Replacements in an antibody Fv modelled against an ATPase domain-containing protein

The target is a histidine kinase/HSP90-like ATPase domain-containing protein from Alphaproteobacteria.

Target sequence, possibly a single domain: MQYSSELIHTMRQALETVMASVPAHQSVFGLKAAVAECILNAAAHGQTSYDGLVSSASDQIQAIVAMLT

Starting Fv, numbered sequentially along each chain: VH: QVQLVQSGAEVKKPGASVKVSCKGSGYTFTDANIHWVRQAPGQRLEWIGEIQPEEGETKYNQKFKGRVTLTVDISASTAYMELSSLRSEDTAVYYCARVKYDLATDTLEVIWGQGTLVTVSS VL: DVVMTQSPLSLPVTPGEPASISCRSSQSYVYGDGKNYLNWYLQKPGQSPQLLIYGVSNRASGVPDRFSGSGSGTDFTLKISRVEAEDVGVYYCMQDDGNLYTFGQGTKVEIK

Computed backbone of the complex, before any changes:
Amino acid sequence: MQYSSELIHTMRQALETVMASVPAHQSVFGLKAAVAECILNAAAHGQTSYDGLVSSASDQIQAIVAMLT
Amino acid sequence: QVQLVQSGAEVKKPGASVKVSCKGSGYTFTDANIHWVRQAPGQRLEWIGEIQPEEGETKYNQKFKGRVTLTVDISASTAYMELSSLRSEDTAVYYCARVKYDLATDTLEVIWGQGTLVTVSS
Amino acid sequence: DVVMTQSPLSLPVTPGEPASISCRSSQSYVYGDGKNYLNWYLQKPGQSPQLLIYGVSNRASGVPDRFSGSGSGTDFTLKISRVEAEDVGVYYCMQDDGNLYTFGQGTKVEIK
């Protein structure tokens, strides 16, 4: 499934914002892809706002880092 | 292989309409968006609009609003661009493009059709 | 309205030499994360356009590493480190601002 260009653009912005907030010591291999999946999952459940997408993924950062390490 | 094949060249008179088709193959048609871009002789590329095939969501360049309609036939894996009230300045090659972005890998794919020459002359 | 301005409009090159193409946007389009969505396309003689670079600096699949993009704010550059004969054609920058896709005038690269 391909989202609208507008939502894709919002998700790209949200992903870059979340990744910019990650401290260097937590920037493990696969983190960006896992965060992207969180954003896609939030969008699939109806979250289309930039702020909501950022919050959803940011809330998951520590759990994702723990899973990948 | 992912491929877009467009309908053949058209010659039209001013005031007529044209409908250009763009058939996709080698991929699931709803996995990517279809953009339309034209190029008048010796001129730059100009974006016309885009359509999201699954839900039919469209976005148009304001320059063409009211004259352009984008549609899809999912069962035929085909996108259509209809441009009405043709003028001589609409003479151009019209391209469709398959645009797919994957957020997880941050990859963009753009595959273009071969182009359709539309000539508007009296 | 966004205007994209390329320089030069014509660029004669000798194979093996570097080439550089500039693209300037009339409006800064910078998101809160500092990213721009600027793409470069090549249209070889008699062909449809093809994507070279997206998101300022990411090479599209199959694009040789002699192509590189850079820039920020309103000023962007495409560089070809060593031009090959197959690189001739017209290069277009395009800005994606989320609502509209705006192309530059094109830069014609040709063998002198």

All structures and outcomes here come from computation, not from experiment.

Mutant 1. Heavy-chain A104P changes a CDR-H3 alanine that only grazes the target's helical Ala33, Ala36 and Glu37. The predicted affinity conferred by A104P exceeds that of the parent, here the starting design. Proline rests against these residues and also reaches target Leu40. Its ring probably adds nonpolar contact while stiffening the loop. This mutant becomes the parent.

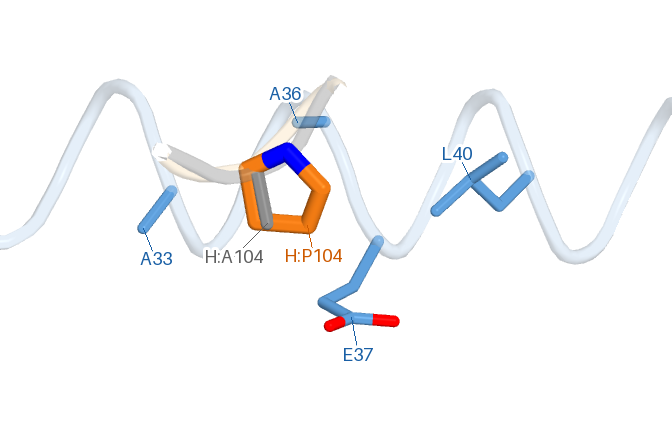
Heavy-chain A104P, with the old side chain in gray, the new one in orange and target Ala33, Ala36, Glu37 and Leu40 in blue. The close-ups each come from a single predicted structure, whose polar contacts are dashed; the description keeps to bonds found in a majority of the models.

Mutant 2. The replacements are heavy-chain L103V/light-chain Y37F. The CDR-H3 leucine nestles among target Met11, Arg12, Leu15, Ala36, Ile39 and Leu40, and the CDR-L1 tyrosine lies against target His9, Arg12 and Gln13. In comparison to the parent, the mutant shows a large loss of predicted affinity. No reliable model of the complex emerges. Valine may be too short for this largely hydrophobic pocket, but the missing tyrosine hydroxyl could also matter. The parent is kept.

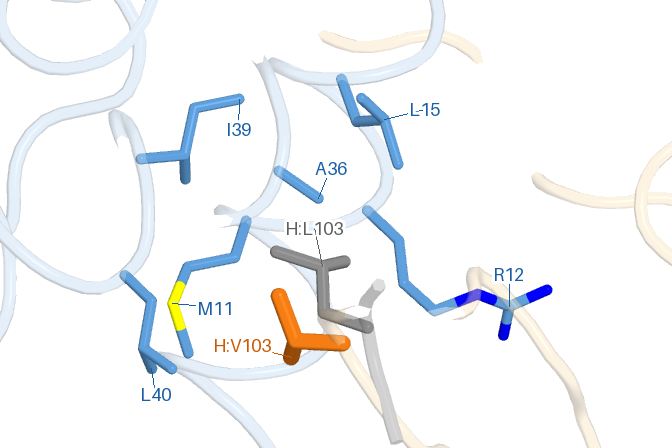
Heavy-chain L103V with target Met11, Arg12, Leu15, Ala36, Ile39 and Leu40.

Mutant 3. Light-chain D96H replaces a CDR-L3 aspartate in marginal contact with target His9 and Arg12. Given D96H, the mutant is expected to bind about as well as the parent. Histidine only brushes target Ser5 and His9. Elsewhere, heavy-chain Tyr101 gains a hydrogen bond to target Arg12, and light-chain Asp33 no longer sits near the like charge of target Glu16, but these shifts bring no clear net benefit. The replacement is not retained.

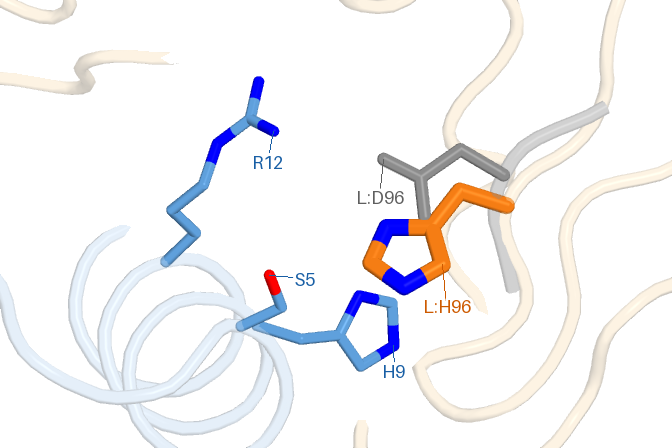
Light-chain D96H with target Ser5, His9 and Arg12.

Mutant 4. Heavy-chain D31E/A32L alters CDR-H1, where the aspartate skims target Met1 and Gln2 and the alanine skims Gln2. For this mutant, the modelled association is strongly disfavored relative to the parent. Its placement on the target is uncertain, so contacts cannot explain the loss. Leucine might crowd the loop, although neither replacement is tested alone. Both are dropped.

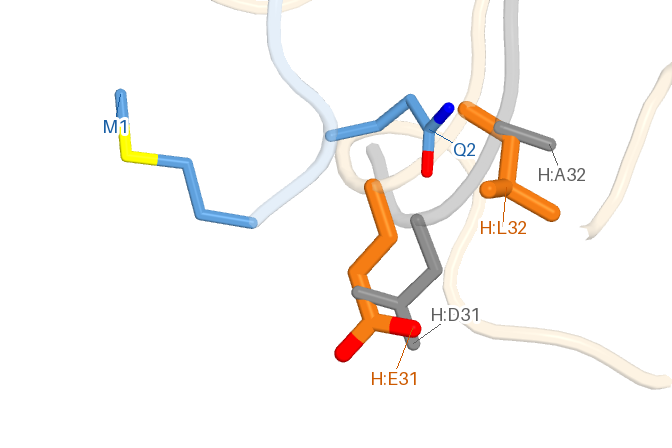
Heavy-chain D31E/A32L laid onto the parent's pose, with target Met1 and Gln2.

Mutant 5. Heavy-chain P104W/light-chain D96Q replaces the proline lying on target Ala33, Ala36, Glu37 and Leu40, and the aspartate near target His9 and Arg12. The predicted effect on binding: highly unfavorable. The complex cannot be modelled with confidence. Since light-chain position 96 tolerates histidine in this parent, suspicion falls on tryptophan, which may be too bulky to sit against the helix, but glutamine is not cleared. The parent stands.

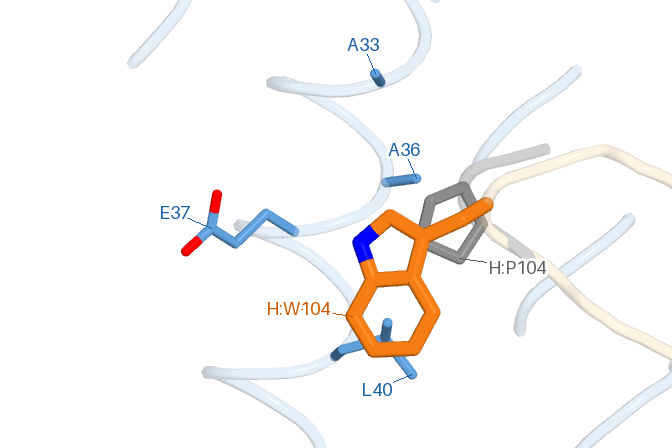
Heavy-chain P104W with target Ala33, Ala36, Glu37 and Leu40.

Mutant 6. Light-chain L100S/Y101W lies in CDR-L3, where the leucine has no lasting target contact and the tyrosine just reaches target Ser5. The pair appears beneficial to predicted binding. Neither new residue engages the target steadily, but contacts shift in CDR-L1. Light-chain Tyr29 now meets target Gln13, light-chain Tyr31 meets target Tyr50, and the backbone of light-chain Asn36 hydrogen-bonds to target Arg12, which loses its packing with light-chain Tyr37. The gain is probably indirect, through how the loops sit, and cannot be assigned to either replacement. Both are carried forward.

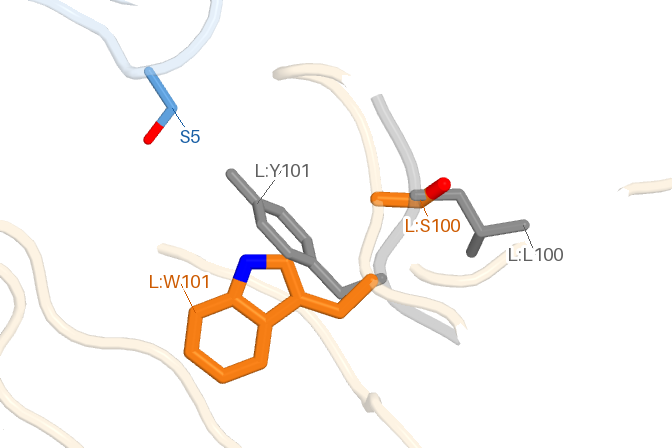
Light-chain L100S/Y101W with target Ser5.

Mutant 7. Heavy-chain E109D shortens a CDR-H3 glutamate that has no persistent contact with the target. The computed affinity conferred by E109D roughly equals that of the parent. Aspartate likewise stays off the target, while heavy-chain Asn33 loses a hydrogen bond to the backbone of target Tyr3. Keeping the same charge outside the contact surface plausibly changes little. The parent is unchanged.

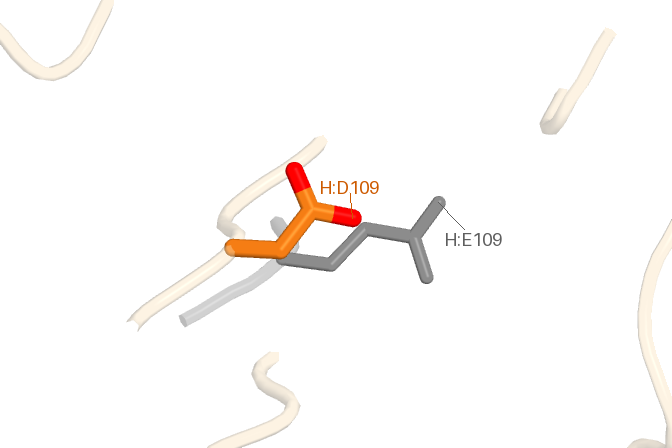
Heavy-chain E109D, with no target residue near enough to be drawn.

Mutant 8. Heavy-chain E109D/light-chain V56A pairs the same replacement with a smaller side chain in CDR-L2. Neither original residue touches the target steadily. In comparison to the parent, the mutant shows a gain in predicted affinity. The new residues also lack steady contacts, but light-chain Asn36 trades a hydrogen bond to the backbone of target Arg12 for one to target Gln13. Light-chain Tyr29 and Tyr37 lose their packing with target Gln13 and His9, respectively. Because E109D alone is neutral, V56A likely drives the gain, by itself or with E109D, perhaps by letting CDR-L1 settle differently. This mutant becomes the parent.

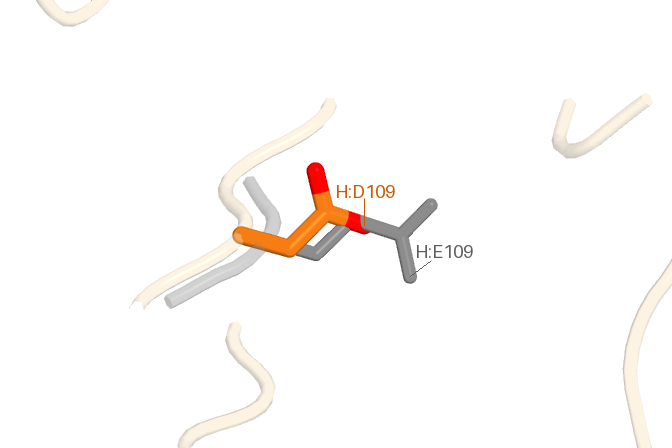
Heavy-chain E109D in the double mutant, with no target residue within drawing range.

Mutant 9. Light-chain N36K/G98H spans CDR-L1 and CDR-L3. The asparagine hydrogen-bonds to target Gln13 and Glu16, and holds target Arg12 by packing and a backbone hydrogen bond. The glycine bonds backbone to backbone with target Glu6. Given N36K/G98H, the mutant is expected to fall far short of the parent in binding. Lysine keeps the backbone bond and leans on target Glu16, but forfeits the other hydrogen bonds. Histidine loses the Glu6 bond and lies against target His9, where light-chain Asp96 gives up packing and a backbone bond. A complementary charge near Glu16 apparently cannot make up for these losses. Neither replacement is kept.

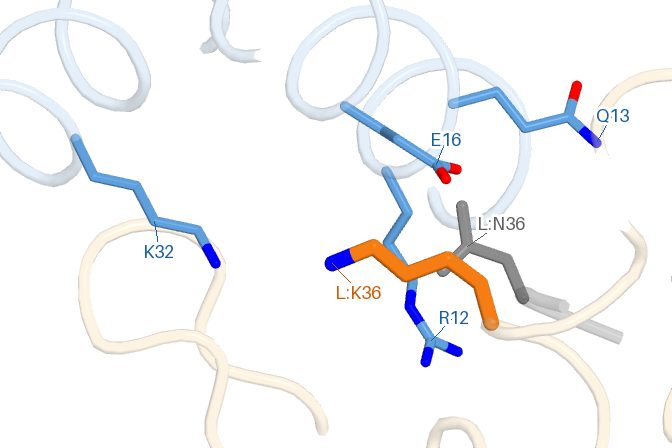
Light-chain N36K with target Arg12, Gln13, Glu16 and Lys32.

Mutant 10. Heavy-chain L103F replaces the leucine in the pocket of target Met11, Arg12, Leu15, Ala36, Ile39 and Leu40. For the binder carrying L103F, predicted association is much less favored than for the parent. Phenylalanine touches the same residues, but heavy-chain Pro104 loses target Ala36, and the salt bridge from heavy-chain Asp106 to target Lys32 breaks. The larger ring probably pushes the surrounding loop out of place. Leucine stays.

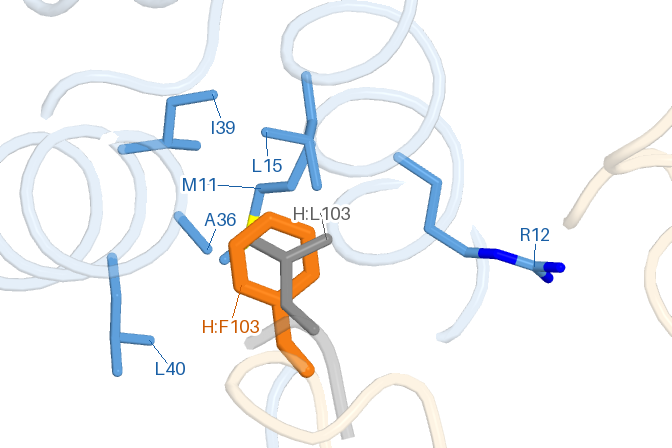
Heavy-chain L103F with target Met11, Arg12, Leu15, Ala36, Ile39 and Leu40.

Mutant 11. Heavy-chain L103I exchanges the same pocket leucine for its isomer. The computed effect on binding: strongly unfavorable. Isoleucine retains target Met11, Ala36 and Leu40 but loses Arg12, Leu15 and Ile39. Among other shifts, heavy-chain Pro104 again leaves target Ala36, and light-chain Asn36 loses its bond to target Glu16. Together with the valine and phenylalanine mutants, this suggests that the pocket selects for shape as well as size, and that branching next to the backbone fits poorly. The parent is kept.

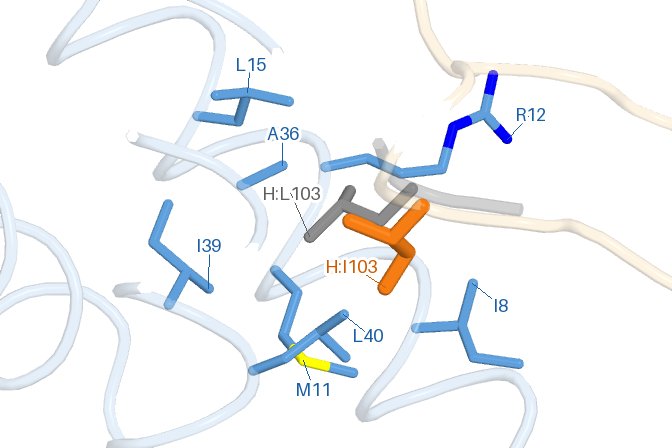
Heavy-chain L103I with target Ile8, Met11, Arg12, Leu15, Ala36, Ile39 and Leu40.

Mutant 12. Light-chain N36D/G98V replaces the asparagine bonded to target Arg12, Gln13 and Glu16, and the glycine bonded to target Glu6. The pair appears very detrimental to modelled binding. Aspartate keeps the bonds to Arg12 and Gln13 but sets a negative charge beside Glu16. Valine contacts target Glu6 and His9 without the backbone bond, and heavy-chain Lys59 loses its salt bridge to target Glu6. Charge repulsion and crowding may both contribute. The mutant is set aside.

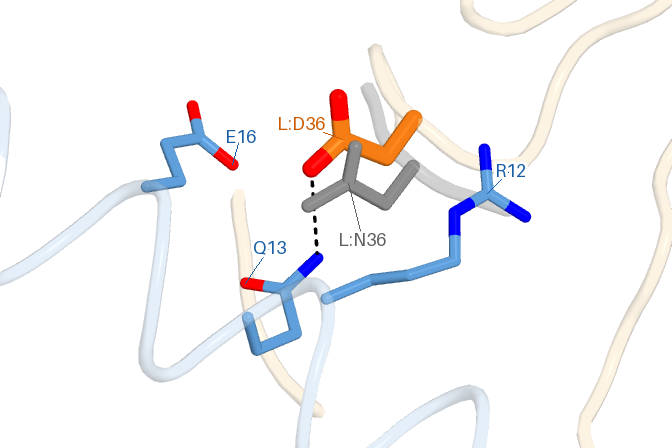
Light-chain N36D with target Arg12, Gln13 and Glu16.

Mutant 13. Heavy-chain N33D/light-chain N36P changes a CDR-H1 asparagine hydrogen-bonded to target Ser5, and the CDR-L1 asparagine at target Arg12, Gln13 and Glu16. The predicted affinity conferred by the pair trails far behind that of the parent. Aspartate hardly reaches Ser5, and proline makes no stable target contact. Target Glu6 also loses its links to heavy-chain Lys59 and light-chain Gly98. Proline cannot donate hydrogen bonds, a likely cause, although N33D may share the blame. The parent remains.

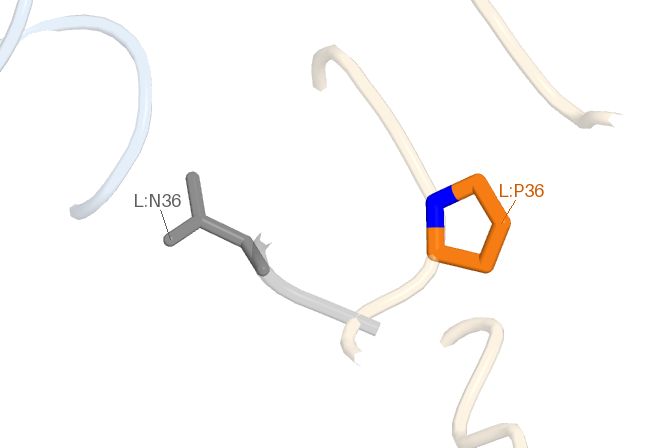
Light-chain N36P, with the parent laid onto the new pose and no target residue close enough to be drawn.

Mutant 14. Heavy-chain A32N/light-chain D96G replaces an alanine that grazes target Gln2 and an aspartate that, in this parent, lies against target His9 and bonds to it through side chain and backbone. In comparison to the parent, the mutant shows a steep loss of computed affinity. The asparagine's backbone bonds to target Gln2, but heavy-chain Gln52 loses its own bond there, and glycine scarcely meets His9. Releasing His9 is a plausible cost, since the tolerance seen in mutant 3 dates from a parent in which Asp96 was hardly engaged. A32N may also contribute, and both replacements are dropped.

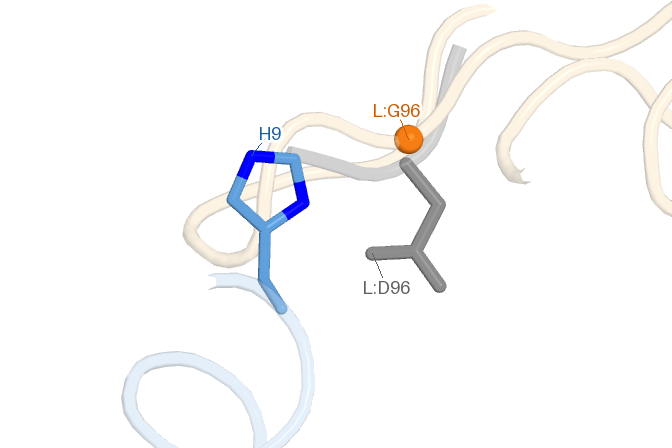
Light-chain D96G with target His9.

Mutant 15. Heavy-chain D31S/light-chain G98R changes an aspartate in faint contact with target Gln2 and the glycine paired with the backbone of target Glu6. Given these replacements, the mutant is expected to bind far more weakly than the parent. Serine remains peripheral. Arginine contacts target Glu6 and His9 and forms a salt bridge with Glu6, but the backbone pairing disappears. So do the bond from light-chain Asn36 to target Glu16 and the backbone bond from light-chain Asp96 to target His9. Every side chain tried at light-chain position 98 coincides with loss of that pairing, suggesting that glycine permits a close approach, although none is tested alone. The parent is kept.

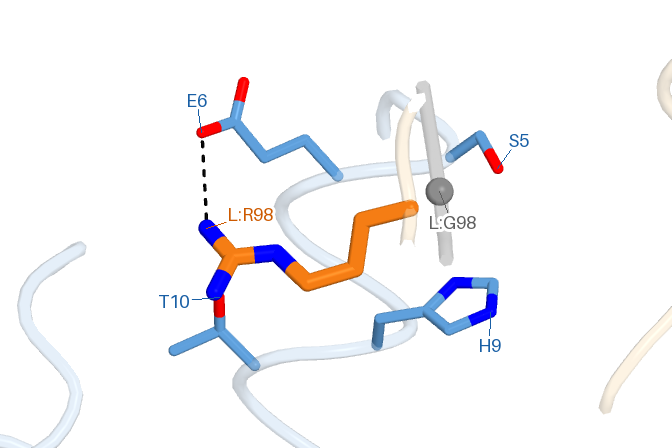
Light-chain G98R with target Ser5, Glu6, His9 and Thr10.

The best design is mutant 8, which carries heavy-chain A104P/E109D and light-chain V56A/L100S/Y101W. It is predicted to bind far better than the starting Fv, and its interface is modelled with confidence.

Final sequence: VH: QVQLVQSGAEVKKPGASVKVSCKGSGYTFTDANIHWVRQAPGQRLEWIGEIQPEEGETKYNQKFKGRVTLTVDISASTAYMELSSLRSEDTAVYYCARVKYDLPTDTLDVIWGQGTLVTVSS VL: DVVMTQSPLSLPVTPGEPASISCRSSQSYVYGDGKNYLNWYLQKPGQSPQLLIYGASNRASGVPDRFSGSGSGTDFTLKISRVEAEDVGVYYCMQDDGNSWTFGQGTKVEIK

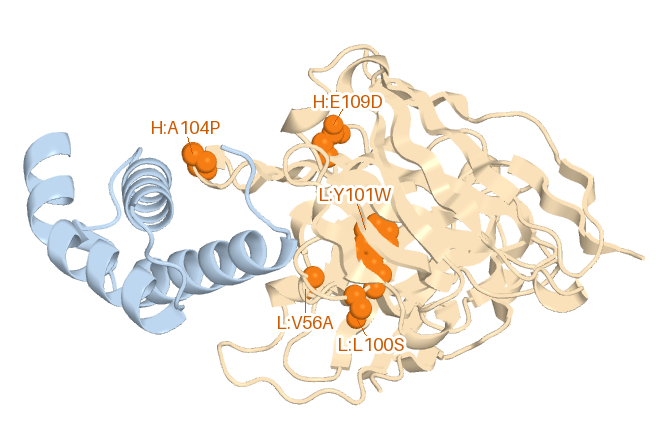
The final complex, with the target in pale blue, the binder in pale orange and side chains that differ from the start as orange spheres.

Against this target, the predictions favor a closely fitted hydrophobic anchor in CDR-H3. Heavy-chain Leu103 fills the pocket between the target's helices, heavy-chain Pro104 covers target Ala33, Ala36 and Leu40, and heavy-chain Tyr101 lies on target Ile8 and Arg12. On the light chain they favor compact hydrogen-bonding residues: a neutral Asn36 facing target Arg12, Gln13 and Glu16, Asp96 at target His9, and Gly98 against the backbone of target Glu6. The model adds salt bridges from heavy-chain Asp106 and Lys59 to target Lys32 and Glu6, respectively, and hydrogen bonds from heavy-chain Asn33 and Glu50 to target Ser5 and from heavy-chain Gln52 to target Gln2.

The predictions disfavor an aromatic ring or beta-branching at heavy-chain position 103. On the weaker evidence of paired replacements, they also disfavor added bulk at heavy-chain positions 32 and 104, a charge or proline at light-chain position 36, glycine at light-chain position 96, and a side chain at light-chain position 98. They favor keeping these contacts intact while varying residues just outside the interface, in CDR-L2 and CDR-L3, which may adjust how the contacting loops sit.